# Antibody mutations against a putative pterin-4-alpha-carbinolamine dehydratase

The target is a putative pterin-4-alpha-carbinolamine dehydratase.

Target sequence: MPQDAKLSAEEIAHALEPLPGWEVKAGKLHKEYRFPDFSRAMGFMVTSAFAIEAMNHHPEWCNVYNRVTVELISHDVGGITRRDVRLAAKLEETAQKML

Starting Fv, numbered sequentially along each chain (H: heavy, L: light; target residues have no prefix): VH: EVQLVQSGAEVKKPGASVKVSCKASGYTFTDDEIYWVRQAPGQGLEWIGEIYPDDGDTNFNEKFKSRATLTVDTSTSTAYLELSSLRSEDTAVYYCARGLLRKYWGQGTLVTVSS VL: DIQMTQSPSSLSASVGDRVTITCKASQNIGTAVAWFQQKPGKAPKGLIYSAKNLQSGVPSRFSGSGSGTDFTLTISSLQPEDFATYYCQQTRQKPRTFGQGTKVEIK

Predicted complex (target, then binder):
């Protein structure tokens, strides 16, 4: 299966257009979600796990109370790819249901 | 040089189907989604849907979901839009475009639906 | 679906004029707006992404602004090649809906 190409800075900026609050930080796509409470934060992570499993593309993420910090990178190419952007988009869809 | 070259004009009768092709070159076909947009004569632009060539995943405008099929052939770097159960209001120019940057568009394919 | 309403639907202007086209979204879409130029018989051409970012190769007389629900495309000094139809598109949600277009004509 061909690997996705590493995106350029301009390509990343364009790809983040529909993804509010997502930025490039330390070479990864980065966003911190803040939910109303812990239950919503946990619901976001558990619900998102189904899309993550289907894509076979996993975030580096953590949860503290109502916050979920997400970082996305494609380690096989050492950069940000279309897979990272697609996962960010699915996370946005799920988050909007829990915020 | 990135190019998207579409198949030629089609004339169809109501109730038939049409399949428009969009051959990509100048980039790795699986790196970017393909958008499909149409424009009826004298009208504005209407987003039909998109396809991700690497895994075939699609998203549709609900208006078209029951009649439109998007596919790709990665061996020929070609995307396809098939629209079934054609009606006269489906007469339009159909465009493909790369999703990222929305910089590269096909030349358009006129589909005319008339009895 | 998010509706995008452009105004005006058409306008007449002279070379050198400052032209302003507006686009209103039916709900808050942040800055997820693109602007396109289309000449008769041609495919659309991208001008602006993310409300205000000029695409490479687009002249600096084009600019975009706005966030939330109200967005503006401005041509600071209209040139002969700028007579065309302009479209906004929201890119926040699918379907990626377009405004109905604004035709810019020679006065």
């Amino acid at each position: 299966m061909p690997q996705d190409a590493k995106l350029s800075a301009e390509e990343i900026a364009h790809a983040l257009e529909p993804l509010p609050g997502w930025e490039v930080k330390a070479g990864k796509l980065h966003k911190e979600y803040r939910f109303p409470d812990f239950s919503r934060a946990m619901g976001f992570m558990v619900t998102s796990a189904f899309a993550i499993e289907a894509m076979n593309h996993h975030p580096e993420w953590c949860n503290v109370y109502n916050r979920v910090t997400v970082e996305l990178i494609s380690h096989d190419v050492g950069g940000i790819t279309r897979r990272d952007v697609r996962l960010a988009a699915k996370l946005e869809e799920t988050a909007q249901k829990m915020l | 040089e990135v190019q998207l070259v579409q198949s030629g004009a089609e004339v169809k009768k109501p109730g038939a189907s049409v399949k428009v092709s969009c051959k990509a070159s100048g980039y790795t076909f699986t790196d970017d989604e393909i958008y499909w947009v149409r424009q009826a004569p004298g009208q504005g632009l209407e987003w039909i849907g998109e396809i991700y060539p690497d895994d075939g995943d699609t998203n549709f405008n609900e208006k078209f979901k029951s009649r439109a099929t998007l596919t790709v052939d990665t061996s020929t770097s070609t995307a396809y839009l098939e629209l079934s159960s054609l009606r006269s209001e489906d007469t339009a120019v159909y465009y493909c475009a790369r999703g990222l940057l929305r910089k590269y568009w096909g030349q358009g394919t006129l589909v005319t639906v008339s009895s | 679906d998010i509706q995008m309403t452009q105004s005006p639907s058409s306008l007449s202007a002279s070379v050198g004029d400052r032209v302003t086209i507006t686009c209103k979204a039916s709900q808050n879409i942040g800055t997820a707006v693109a602007w396109f130029q289309q000449k008769p018989g041609k495919a659309p051409k991208g001008l602006i992404y993310s409300a205000k970012n000029l695409q490479s190769g687009v002249p600096s007389r084009f600019s975009g602004s706005g966030s939330g629900t109200d967005f503006t495309l401005t041509i600071s000094s209209l040139q002969p090649e700028d007579f065309a139809t302009y479209y906004c598109q929201q890119t926040r949600q699918k379907p990626r809906t377009f405004g109905q277009g604004t035709k810019v004509e020679i006065k």

All structures here are computed models, so every binding outcome is a prediction rather than a measurement.

## CDR-H3 and the surrounding loops

Introduced into the starting design, H:R102H and L:A32V produce a large predicted loss in binding. H:R102, in CDR-H3, originally hydrogen-bonds to H14 and forms a salt bridge with E17, while L:A32, in CDR-L1, rests against E17. The variant has no reliable pose to inspect. Histidine is shorter than arginine and mostly neutral, and valine may crowd E17, so either could be responsible.

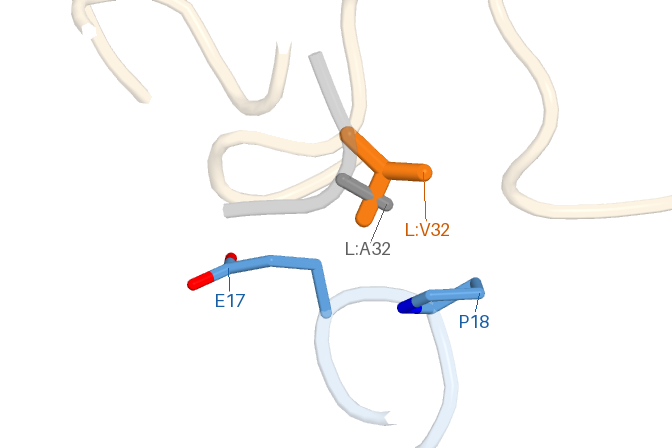
L:A32V beside E17 and P18, with the old side chain gray, the new one orange and target residues blue. Dashes in these pictures mark polar contacts in a single prediction; some don't hold up in repeat predictions, and the text doesn't count them.

The second trial evaluates H:D55G with H:R102Q, and the predicted effect on binding is strongly unfavorable. Again the model cannot settle on a pose. Glycine cannot form the CDR-H2 salt bridge from H:D55 to R86, nor glutamine the one to E17, and losing both together may be too much. The starting design remains the current lead.

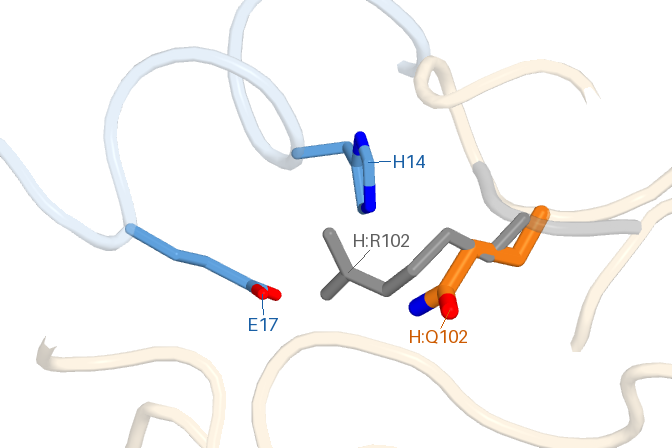
H:R102Q with target residues H14 and E17.

For the H:D31S plus L:Q55N variant, predicted affinity improves. H:D31, in CDR-H1, makes a backbone hydrogen bond to R82 but puts its negative charge near D4. Serine only grazes R82 and removes that repulsion, a plausible source of the gain. L:N55, in CDR-L2, brushes H14 where glutamine had no steady contact, so it may contribute too. Both mutations carry forward.

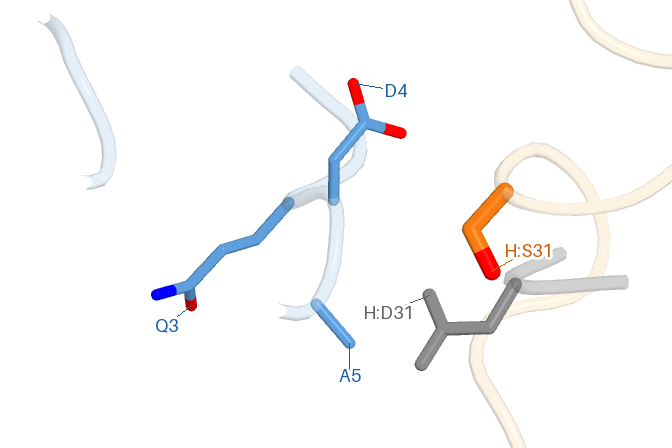
H:D31S with target residues Q3, D4 and A5.

Added to the current lead, H:D57N, H:L100I and H:L101H produce no net change in predicted binding. The pose shifts, and position H:57 gives up its salt bridges to R86 and K90. In CDR-H3, H:I100 covers E10, E11 and H14 where leucine touched only E11, while H:H101 trades the leucine's contacts with E11 and H14 for E10. Gains and losses seem to cancel, and none of the three is kept.

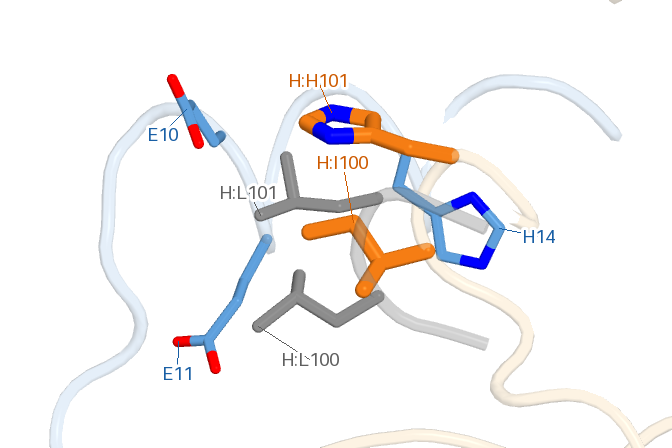
H:L100I and H:L101H with E10, E11 and H14, the old binder overlaid on the new pose.

## CDR-H2 and the target's N-terminus

Trial five tests H:D54F, L:I29V and L:G30N, and the prediction is favorable. H:D54 forms a salt bridge with R86, whereas phenylalanine lies against M1, P2, D4 and R83. H:T28 also gains contact with Q3, D4 and A5, though H:D55 and H:D57 each lose a salt bridge. Neither CDR-L1 position touches the target steadily before or after, so the ring burying the N-terminal loop is the likeliest explanation. All three join the current lead.

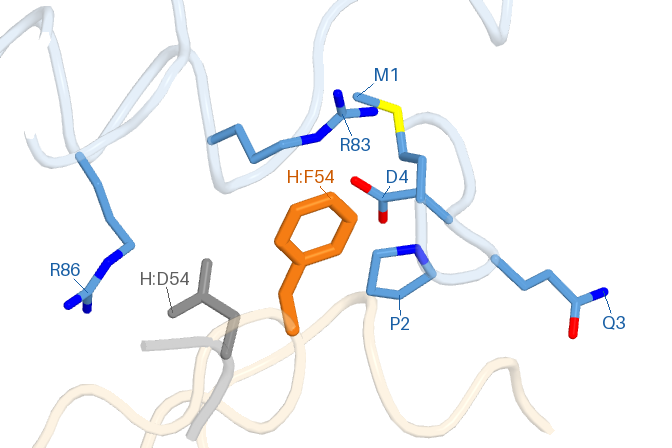
H:D54F with target residues M1, P2, Q3, D4, R83 and R86.

With H:S31D and H:F54E, predicted affinity falls sharply, and no dependable pose emerges. The serine that touched A5 and the ring that covered the N-terminus both become acids near D4. Repulsion and lost packing are reasonable suspects, and the pair is dropped.

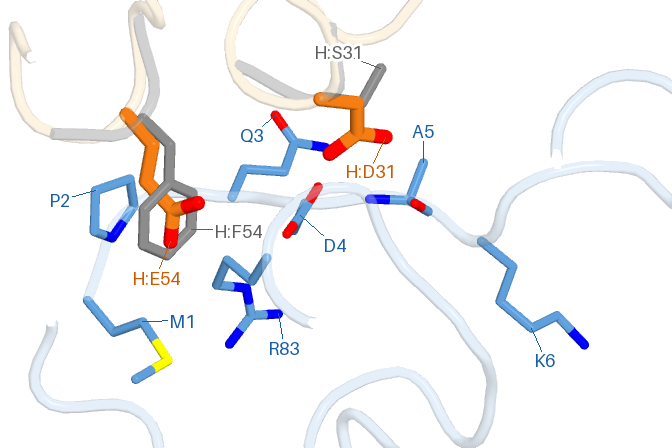
H:F54E and H:S31D overlaid on the earlier pose, with the target's M1 through K6 and R83.

## The helix carrying E11 and H14

Introducing H:R102N and L:Y49N gives a predicted gain in binding. By now H:R102 shows only its hydrogen bond to H14, which asparagine preserves. At framework position L:49, asparagine still touches H14 but loses the tyrosine's contact with A13. L:T31 gains a hydrogen bond to E17 as L:A32 and L:S50 let go of it. These exchanges don't clearly explain the gain, but they suggest that H:102 needs no positive charge here. Both mutations are kept.

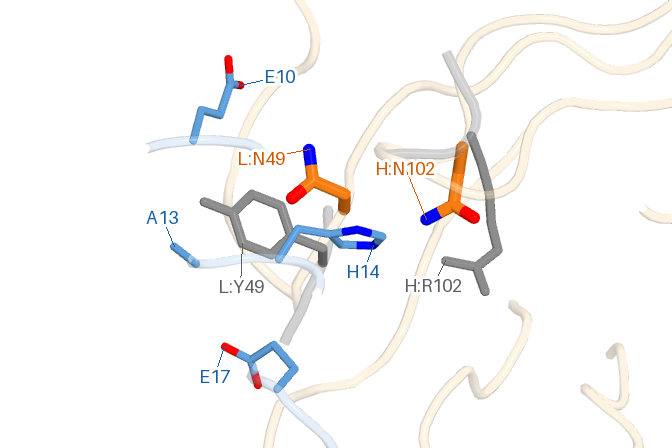
L:Y49N and H:R102N with target residues E10, A13, H14 and E17.

Next come H:T28A and H:L100Y, and the predicted verdict is strongly unfavorable. In the current lead, H:T28 sits against D4 and A5, and H:L100 fits between E11 and R82. Alanine offers less surface and tyrosine may be too bulky, but without a trustworthy pose both ideas are guesses. Neither mutation stays.

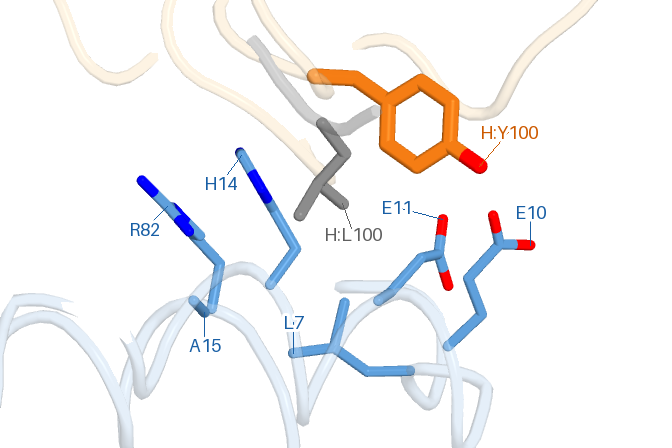
H:L100Y with target residues L7, E10, E11, H14, A15 and R82.

## Heavy-chain loops near D4 and R82

For the H:D32Y plus H:F54E variant, predicted affinity drops steeply. H:Y32 touches A5 and L7 and hydrogen-bonds to E11, but gives up the aspartate's salt bridge to R82. H:E54 pairs with R86 instead of covering the N-terminus, and H:T28 comes off D4 and A5. The new polar contacts apparently cannot make up for those losses.

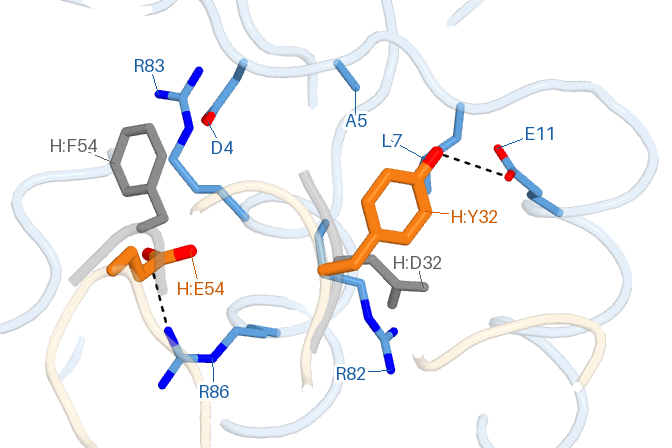
H:F54E and H:D32Y with target residues D4, A5, L7, E11, R82, R83 and R86.

Placed in the unchanged current lead, H:F54E and L:T31N produce a large predicted loss. The glutamate touches R83 but sits near the like-charged D4, and H:T28 and H:T30 lose their hold on the N-terminal loop. L:N31 merely skims E17, to which threonine hydrogen-bonded. H:D55 and H:D57 regain salt bridges, which suggests that more ion pairs are no substitute for the ring.

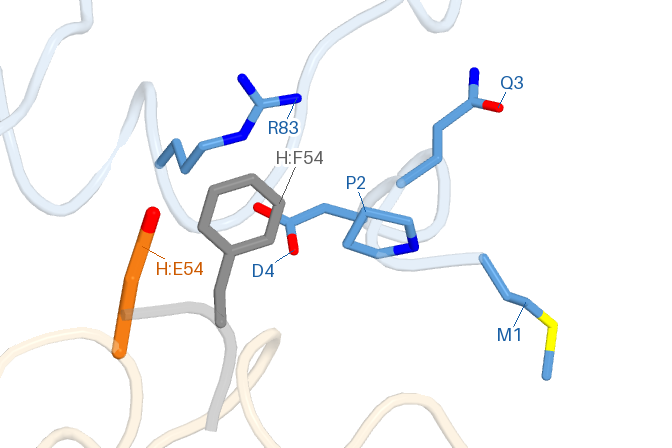
H:F54E with target residues M1, P2, Q3, D4 and R83.

The combination of H:S31D, H:F54E and L:K94R is judged strongly unfavorable for predicted binding. H:E54 forms a salt bridge with R83, and L:R94, in CDR-L3, avoids the lysine's like-charge approach to R86. However, H:D31 brings an acid back beside D4 while contacting R82, and the N-terminal contacts of H:F54, H:T28 and H:T30 disappear, which probably matters more. The current lead stands.

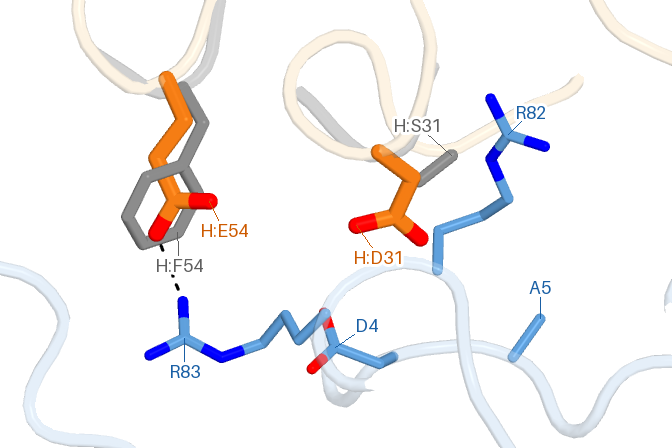
H:F54E and H:S31D with D4, A5, R82 and R83, the old binder overlaid on the new pose.

## The proline loop and the N-terminal edge

With L:N49Y and L:R92W, predicted affinity improves. The restored tyrosine reaches E10 as well as H14. In CDR-L3, tryptophan spans P18 and P20 where arginine touched only P18, and proline rings are good partners for an aromatic face. L:A32 and L:S50 re-engage E17, while L:T31 releases it. Since the earlier removal of L:Y49 also accompanied a gain, tryptophan is the likelier driver. Both enter the current lead.

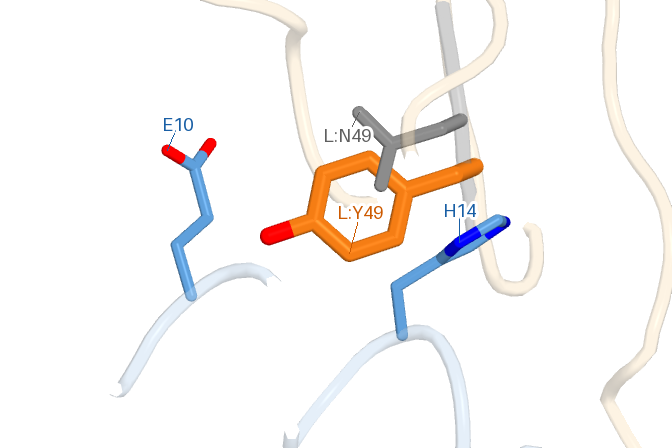
L:N49Y with target residues E10 and H14.

Introducing H:T28Q and H:F54L produces a predicted loss in binding. Glutamine adds Q3 to the threonine's contacts with D4 and A5, but leucine keeps only R83, leaving M1, P2 and D4. Hydrophobicity alone seems insufficient at H:54, where the ring's breadth probably matters. The pair is set aside.

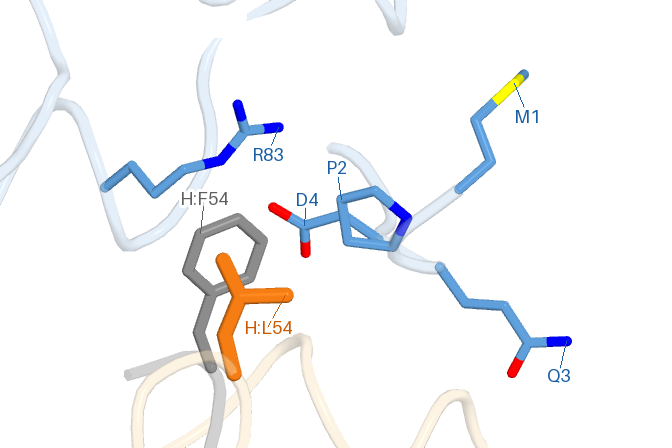
H:F54L with target residues M1, P2, Q3, D4 and R83.

H:N102V and L:W92R are evaluated together, and the predicted effect is unfavorable. Position H:102 has only marginal contact with H14 as either asparagine or valine. L:R92, however, loses P20 and hardly reaches P18. That supports a role for the tryptophan, although an indirect effect of valine cannot be excluded. The current lead is unchanged.

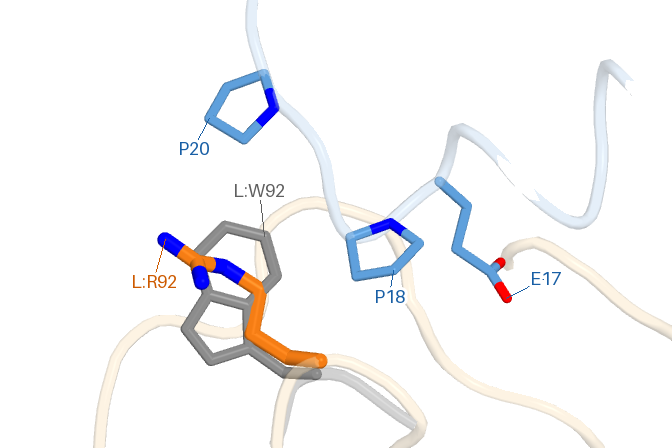
L:W92R with target residues E17, P18 and P20.

For the H:T30Y plus H:F54E variant, predicted affinity declines sharply. H:T30 touches P2 and hydrogen-bonds to the Q3 backbone, whereas tyrosine finds no steady partner. H:E54 only brushes R83 and R86, and H:E33 loses its contacts with R82 and R86. The N-terminal grip appears to unravel again, and neither mutation is retained.

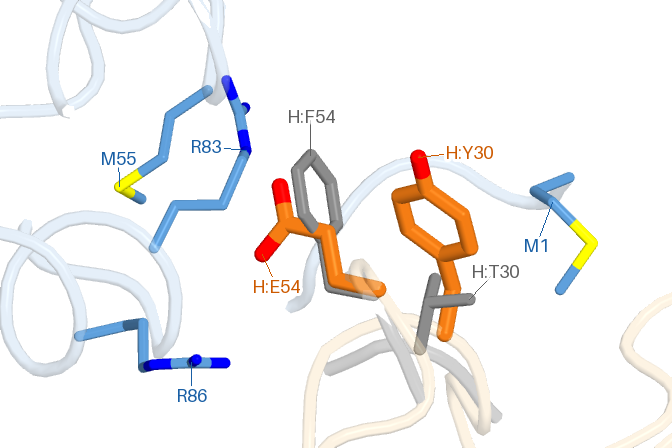
H:F54E and H:T30Y with M1, M55, R83 and R86, the old binder overlaid on the new pose.

## The interface as a whole

The best design comes from trial twelve and carries H:D31S, H:D54F, H:R102N, L:I29V, L:G30N, L:Q55N and L:R92W. Its modeled interface is confident, and it is predicted to bind far better than the start.

Final sequence: VH: EVQLVQSGAEVKKPGASVKVSCKASGYTFTSDEIYWVRQAPGQGLEWIGEIYPFDGDTNFNEKFKSRATLTVDTSTSTAYLELSSLRSEDTAVYYCARGLLNKYWGQGTLVTVSS VL: DIQMTQSPSSLSASVGDRVTITCKASQNVNTAVAWFQQKPGKAPKGLIYSAKNLNSGVPSRFSGSGSGTDFTLTISSLQPEDFATYYCQQTWQKPRTFGQGTKVEIK

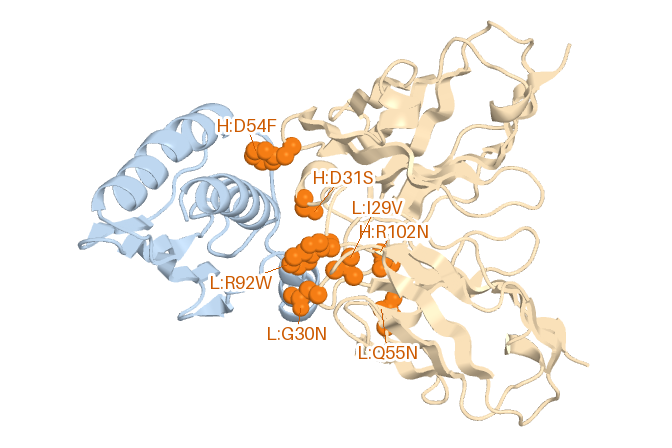
The final complex, with the target pale blue, the binder pale orange and side chains that differ from the start as orange spheres.

No mutation was tested alone, so individual roles are inferred. The predictions favor an aromatic ring at each end of the site: H:F54 against M1, P2, D4 and R83, and L:W92 over P18 and P20. Along the N-terminal loop they favor small, neutral polar residues, as at H:T28, H:T30 and H:S31.

Between those ends, the favored model meets R82 and R86 with the acids H:D32, H:E33, H:E50 and H:D57, plus packing from H:Y52, and pairs E11 with H:R98. Aliphatic H:L100 and H:L101, together with L:Y49, cover the helix face at E10, E11 and H14. The hydroxyl-bearing L:S50 and L:T91 hydrogen-bond to E17.

The predictions argue against acids near D4, especially at H:54, where every glutamate variant fares far worse even when it gains salt bridges. With less certainty, they also disfavor tyrosine at H:30, H:32 or H:100, and giving up either aromatic ring.